# Substitutions in a minibinder against UPF0200 protein DRO42_00585

The target was UPF0200 protein DRO42_00585 from a Candidatus Bathyarchaeota archaeon.

Target sequence: MLITGMSGSGKTTLAGYAEEHGYRVTTMGDVIRDLARERGLEPTPSNLGLVAEGIRREGGDAAVARKCIERLRREGAACVVVDGIRSLEEVEAFRDAFSDVMLMAVHASPGTRFRRLRERGRSDDPKRWETFVERDRRELGFGVGSAIAMADHMIVNEGSLQDLKQAFEGLMERLNEE

Starting binder sequence: SYFYDKIEEGLEEYFEKNPIEDLEEFKKNAINKALDDYAEENFDEEDEDEFIYKLPSYYKEAEKIFYKVLRKFQ

In silico complex, binder last:
């Protein structure tokens, strides 16, 4: 299972529900953190960003996804959720490497995502709408909108945590009947 | 913009505290420090991946600000 969506849509929460159903959860960022550690770098935001940029410069837009695939194959992982898919190139890399790949999108409106991100933040200054819009535009420029549009399934997360859990469980029931 | 103001402030502080011995190394260190401080204030652990993946665009903007600040200290 691959999970995509804009920041604040509820991807991490959905990944938690998948873990409760026996999935192993990994993130694309965890791959970057592991590579930085292997290189002896402190895991500062700029160091992690330089690692991510370097990998993509050498291997293209799906390079981080291919590192994730290598790690999953080495570990013999079977039922996995990959959170943080940001492009169709990444989706295609997983589909080339594994059978039965499902792409899940989690959606929430910008207003809902903004409120959720403000509630999580460590500083009030970063909670301005202008900063939120800038972050969204950078994420969309990376290609996440195309991944969302091409998802196999979509969960709309505008309600409670219970609503999201019910939507996930309903989807799992439908997938098991096939 | 808020980003511009925070980066400029961080860079000015770095210029005041650190001598320029090698401009390219000084630039790299100054920008990384300012960006790390910005990211720590504006992204939590769940959002950090957003900054990591988009670092090139943040760095390009910070680099422009760096050269503006450099002119003030020359």
């Amino acid at each position: 299972m691959l999970i995509t969506g804009m920041s604040g849509s509820g991807k991490t929460t959905l990944a938690g529900y998948a873990e409760e159903h026996g999935y192993r959860v990994t993130t694309m960022g965890d791959v970057i953190r592991d590579l930085a550690r292997e290189r002896g770098l402190e895991p500062t935001p700029s160091n992690l960003g330089l690692v991510a940029e370097g990998i993509r410069r050498e291997g293209g837009d799906a390079a981080v996804a291919r590192k994730c695939i290598e790690r999953l194959r080495r570990e013999g992982a079977a039922c996995v959720v990959v959170d943080g898919i940001r492009s169709l190139e990444e989706v295609e890399a997983f589909r080339d490497a594994f059978s039965d790949v499902m792409l899940m999108a989690v959606h929430a409106s910008p207003g809902t995502r903004f409120r959720r991100l403000r509630e999580r933040g460590r500083s009030d200054d970063p909670k301005r709408w202008e900063t939120f819009v800038e972050r969204d535009r950078r994420e969309l420029g990376f290609g996440v909108g195309s991944a969302i549009a091409m998802a196999d399934h979509m969960i709309v997360n505008e309600g409670s945590l219970q609503d999201l859990k019910q939507a996930f469980e309903g989807l799992m029931e439908r997938l098991n009947e096939e | 913009s808020y980003f511009y103001d925070k980066i400029e402030e961080g860079l000015e502080e770095y210029f005041e505290k650190n001598p320029i011995e090698d401009l390219e190394e000084f630039k790299k260190n100054a920008i990384n420090k300012a960006l790390d401080d910005y990211a720590e204030e504006n992204f939590d652990e769940e959002d950090e991946d957003e900054f990591i993946y988009k670092l090139p665009s943040y760095y390009k903007e910070a680099e422009k600000i760096f050269y503006k600040v450099l002119r003030k200290f020359q």

All structures were computed, and every binding outcome was inferred from them rather than measured.

## The acidic stretch and helix 2

The first mutant changed binder aspartate 44 to glutamine, glutamate 50 to tyrosine and serine 57 to phenylalanine, and predicted binding was reduced. In the starting binder, Asp44 formed a salt bridge with target Arg120, Glu50 paired with target Arg135 and hydrogen-bonded to target Ser7, and Ser57 hydrogen-bonded to target Arg138. The mutant could not be placed reliably, but removing polar partners from three arginines was a plausible cause.

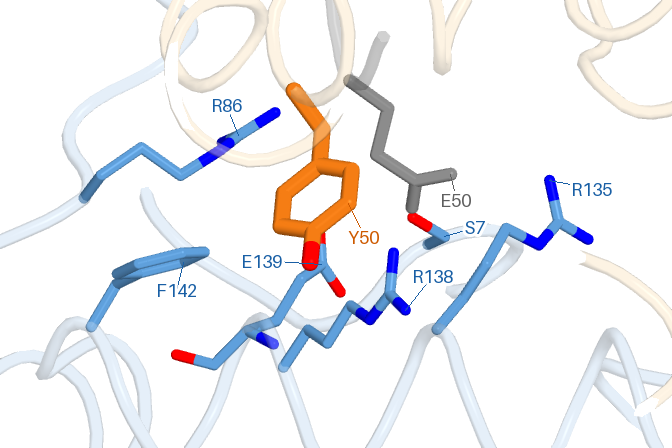
Binder glutamate 50 (gray) to tyrosine (orange), with target residues including Ser7, Arg135 and Glu139 in blue. Throughout, dashed lines are the polar contacts of just the one model drawn; only those that persist from model to model count as bonds in the text.

Changing asparagine 32 to glutamine, asparagine 42 to methionine and tyrosine 58 to phenylalanine in the starting binder was predicted to destabilize the complex greatly. Originally, Asn32 rested against target Ser46, Asn42 grazed target Arg135, and Tyr58 lay against target Arg138. No dependable binding arrangement emerged, and the three effects could not be separated.

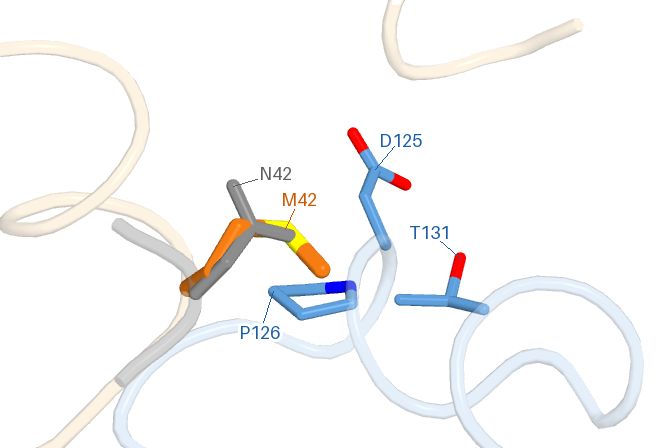
Asparagine 42 to methionine, overlaid on the earlier design's pose, with target Asp125, Pro126 and Thr131.

Predicted binding also fell sharply with a single helix 2 substitution, tyrosine 38 to aspartate. The tyrosine had made only marginal contact with target Thr131, too little to explain the loss, and the mutant's placement was uncertain. The ring may have supported the binder's own fold, a role poorly suited to a short, charged residue that disfavors helices. The starting sequence remained the best design so far.

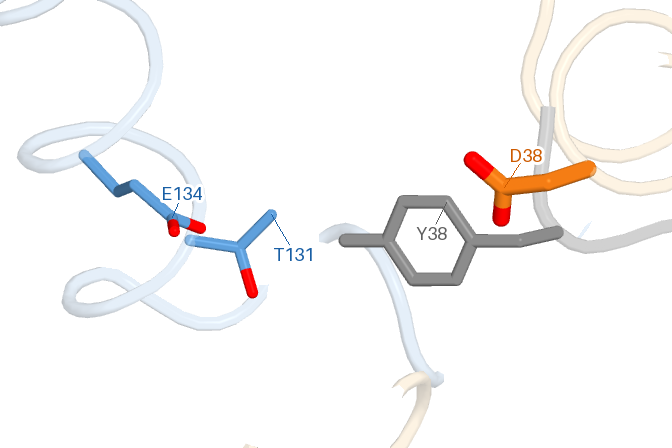
Tyrosine 38 to aspartate, overlaid on the earlier design's pose, with target Thr131 and Glu134.

## Helix 3 and its surroundings

The substitution of leucine 55 to phenylalanine, in binder helix 3, greatly improved predicted binding. Both side chains lay against Ser46, Gly49 and Leu50 of a target helix. Glycine leaves a shallow space on a helix surface, which the broad, flat ring probably covered better than leucine did. This mutant became the best design so far.

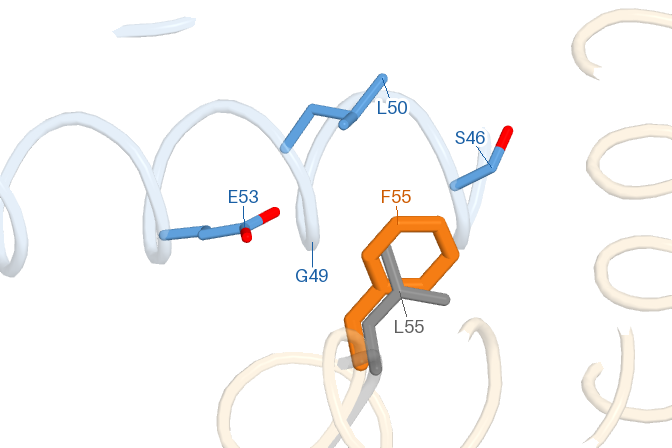
Leucine 55 to phenylalanine, with target Ser46, Gly49, Leu50 and Glu53.

On that background, phenylalanine 3 to arginine, glutamate 41 to alanine and aspartate 49 to glutamate together reduced predicted binding. Binder Glu49 kept the salt bridge to target Arg33 but lost the aspartate's hydrogen bond to the backbone of target Gly29, perhaps because it was too long. Binder Arg3 gained a salt bridge with target Glu134 but approached the like-charged target Arg138, while position 41 stayed peripheral. The salt bridge from binder Asp47 to target Arg120 also disappeared. No single cause was isolated, and the substitutions were dropped.

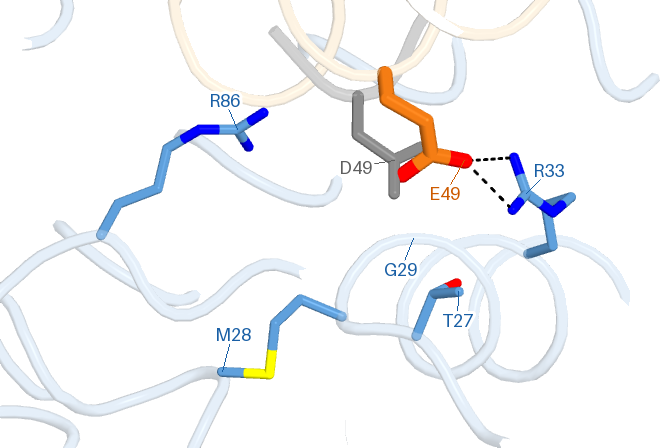
Aspartate 49 to glutamate, with target residues including Thr27, Gly29 and Arg33.

The next mutant, lysine 68 to glutamate, was predicted to destabilize the complex strongly and was discarded. Neither side chain at this helix 3 position touched the target consistently. Elsewhere, binder Tyr53 lost contact with target Met28 and Val64, and binder Glu46 no longer lay against target Arg120. The effect appeared indirect, and the contacts did not reveal its origin.

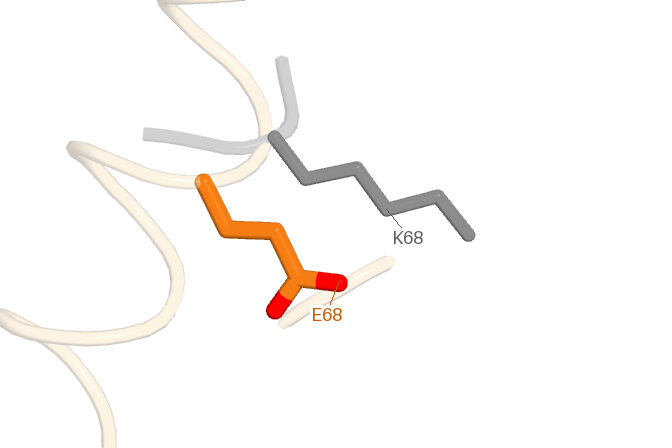
Lysine 68 to glutamate, with no target residue near enough to be drawn.

With lysine 60 to asparagine, predicted binding was essentially unchanged. This helix 3 position had no lasting target contact before or after, consistent with the neutral result. Lys60 was retained.

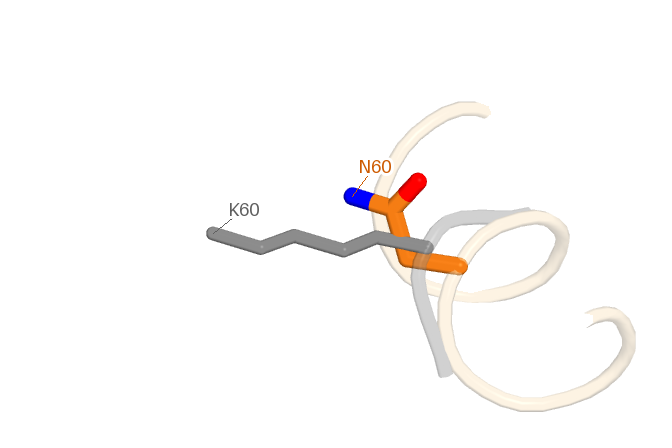
Lysine 60 to asparagine, with no target residue within drawing range.

## Around target Pro45, Ser46 and Glu139

A mutant combining lysine 6 to glutamate, glutamate 40 to tyrosine and lysine 64 to glutamate was predicted to stabilize the complex. Binder Glu40 had only brushed target Pro45, whereas Tyr40 settled against it, as aromatic rings often do with proline. Binder Ile52 also gained contact with target Ile32. Positions 6 and 64 made no steady target contact, although their added negative charge may have suited the arginine-rich site. The contributions were not separated, and all three substitutions were carried forward.

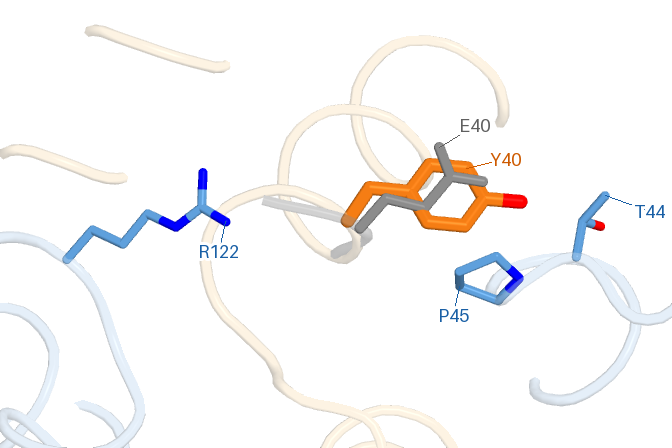
Glutamate 40 to tyrosine, with target Thr44, Pro45 and Arg122.

Changing lysine 54 to asparagine in helix 3 improved predicted binding further. The lysine had formed a salt bridge with target Glu139 but also held its positive charge near target Arg86. Asparagine hydrogen-bonded to Glu139 and stayed against target Arg138, so it probably relieved repulsion while preserving a polar link. Binder Asp49 also gained a hydrogen bond to target Thr27. Asn54 joined the best design so far.

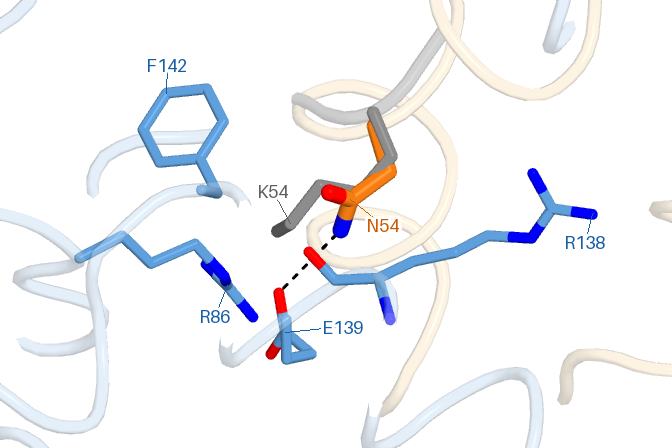
Lysine 54 to asparagine, with target Arg86, Arg138, Glu139 and Phe142.

Lengthening aspartate 36 to glutamate in helix 2 greatly reduced predicted binding. The aspartate had rested on target Pro45 and hydrogen-bonded to both the backbone and side chain of target Ser46. Glutamate still touched Ser46 but exchanged those bonds for one to target Thr44. Since the charge was the same, the site appeared to depend on the shorter reach of Asp36, which was kept.

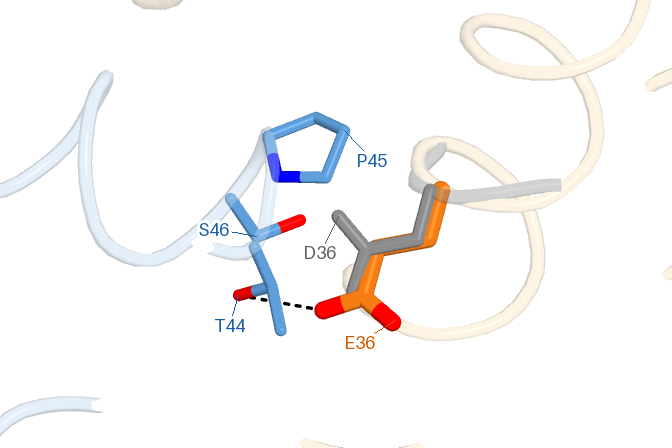
Aspartate 36 to glutamate, with target Thr44, Pro45 and Ser46.

Together, asparagine 32 to aspartate, phenylalanine 43 to methionine and glutamate 48 to arginine were predicted to destabilize the complex severely. Binder positions 32 and 43 still met target Ser46 and Arg135, respectively. However, the salt bridge from position 48 to target Arg33 vanished, and neighboring binder Asp49 lost its hydrogen bonds to target Thr27 and Gly29. Charge reversal beside Arg33 was a likely contributor, though it was not tested alone. None of the three was kept.

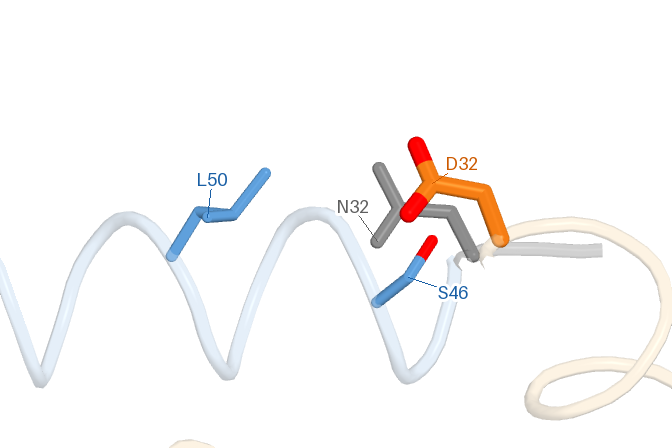
Asparagine 32 to aspartate, with target Ser46 and Leu50.

## Aromatic contacts and the helix 2 edge

Converting binder tyrosine 53 to phenylalanine left predicted binding about the same. Both rings sat among target Met28, Ile32, Val64, Arg86 and Phe142. Phenylalanine lacked the tyrosine's hydrogen bonds to target Glu90 and Arg56 but added contacts with target Gly29 and Ala52, which may have compensated. The ring seemed to matter more than its hydroxyl, and Tyr53 stayed.

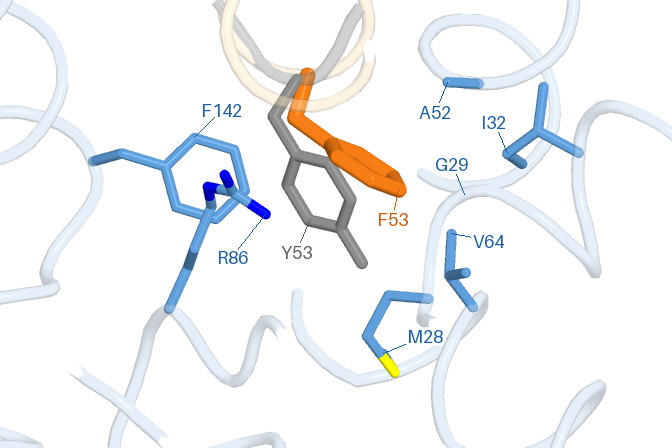
Tyrosine 53 to phenylalanine, with target residues including Met28, Ile32, Val64 and Phe142.

Enlarging binder tyrosine 40 to tryptophan had no clear effect on predicted binding. Tryptophan kept the contact with target Pro45 and also reached target Thr44. The smaller ring apparently covered the useful surface already, and Tyr40 was retained.

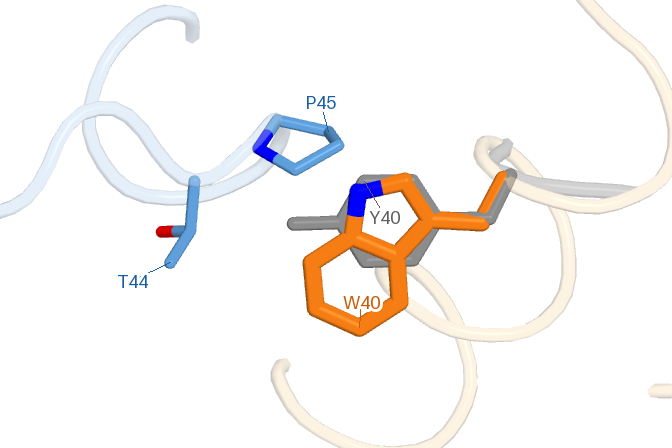
Tyrosine 40 to tryptophan, with target Thr44 and Pro45.

For the mutant carrying asparagine 32 to glutamine, tyrosine 38 to lysine and proline 56 to valine, predicted binding was greatly reduced. Binder positions 32 and 56 remained against target Ser46 and Glu53, but Lys38 lost the tyrosine's faint contacts with target Thr131 and Glu134. Binder Asn42 and Phe43 also lost interactions with target Arg135. The result fit a structural role for Tyr38, although the other substitutions could have contributed, and the set was discarded.

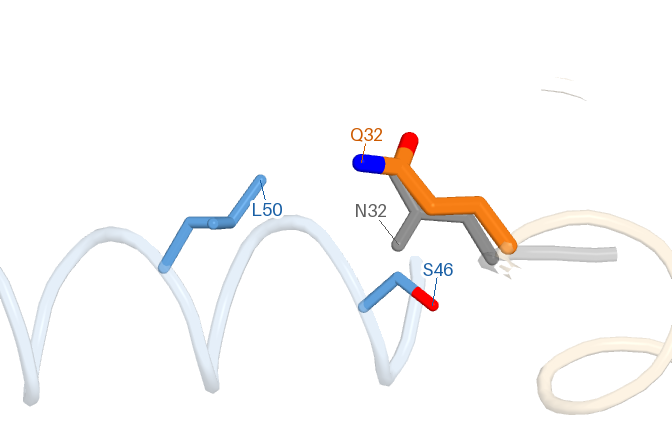
Asparagine 32 to glutamine, with target Ser46 and Leu50.

The helix 2 substitution glutamate 41 to tyrosine left predicted binding effectively unchanged and was not adopted. Glutamate had skimmed target Asp125, and tyrosine made similarly faint contact with target Arg122 and Asp125. The position probably lay too far toward the rim for a ring to help.

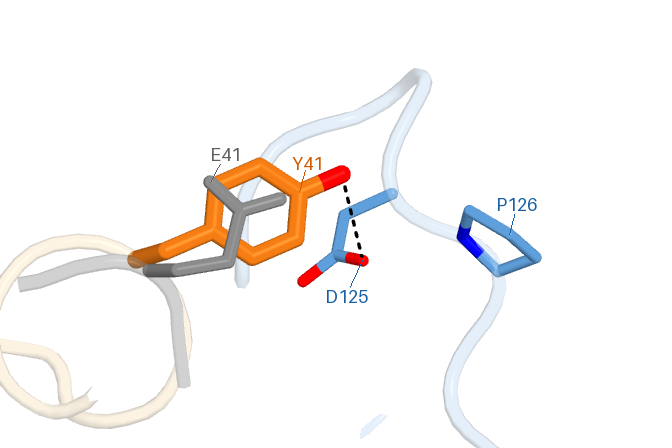
Glutamate 41 to tyrosine, with target Asp125 and Pro126.

## The complete interface

The best design overall carried lysine 6 to glutamate, glutamate 40 to tyrosine, lysine 54 to asparagine, leucine 55 to phenylalanine and lysine 64 to glutamate. Its interface was modelled with confidence, and predicted binding was greatly improved over the start.

Final binder sequence: SYFYDEIEEGLEEYFEKNPIEDLEEFKKNAINKALDDYAYENFDEEDEDEFIYNFPSYYKEAEEIFYKVLRKFQ

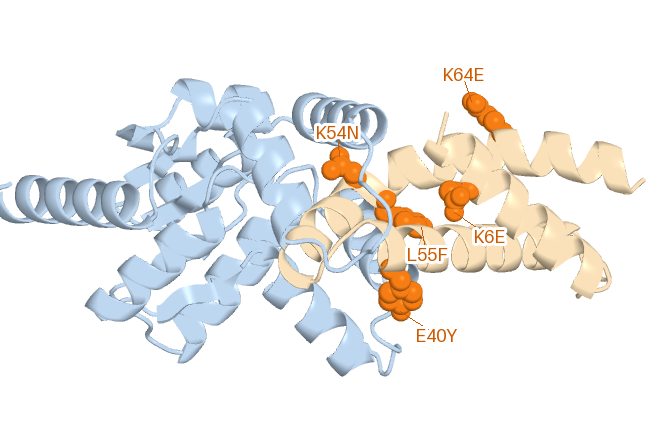
The final complex, with the target in pale blue, the binder in pale orange and side chains that differ from the start as orange spheres.

The predictions favored a binder whose acidic stretch (Asp44 and Glu46 through Glu50) faced target Arg33, Arg120 and Arg135. They also favored aromatic rings at three binder positions: phenylalanine at 55 over target Gly49, tyrosine or phenylalanine at 53 near target Met28 and Phe142, and, less certainly, tyrosine or tryptophan at 40 against target Pro45. Short polar side chains suited the hydrogen-bonding sites, with aspartate at 36 for target Ser46, asparagine at 54 for target Glu139, and probably aspartate at 49 for target Gly29 and Arg33.

The predictions argued against lengthening binder Asp36, placing lysine beside target Arg86, or reversing the charge of binder Lys68. They also disfavored a charged residue in place of binder Tyr38, despite its sparse target contact. Mutants that removed charges from the acidic stretch or replaced binder Asn32 had reduced predicted binding as well, although those substitutions were tested only in combinations.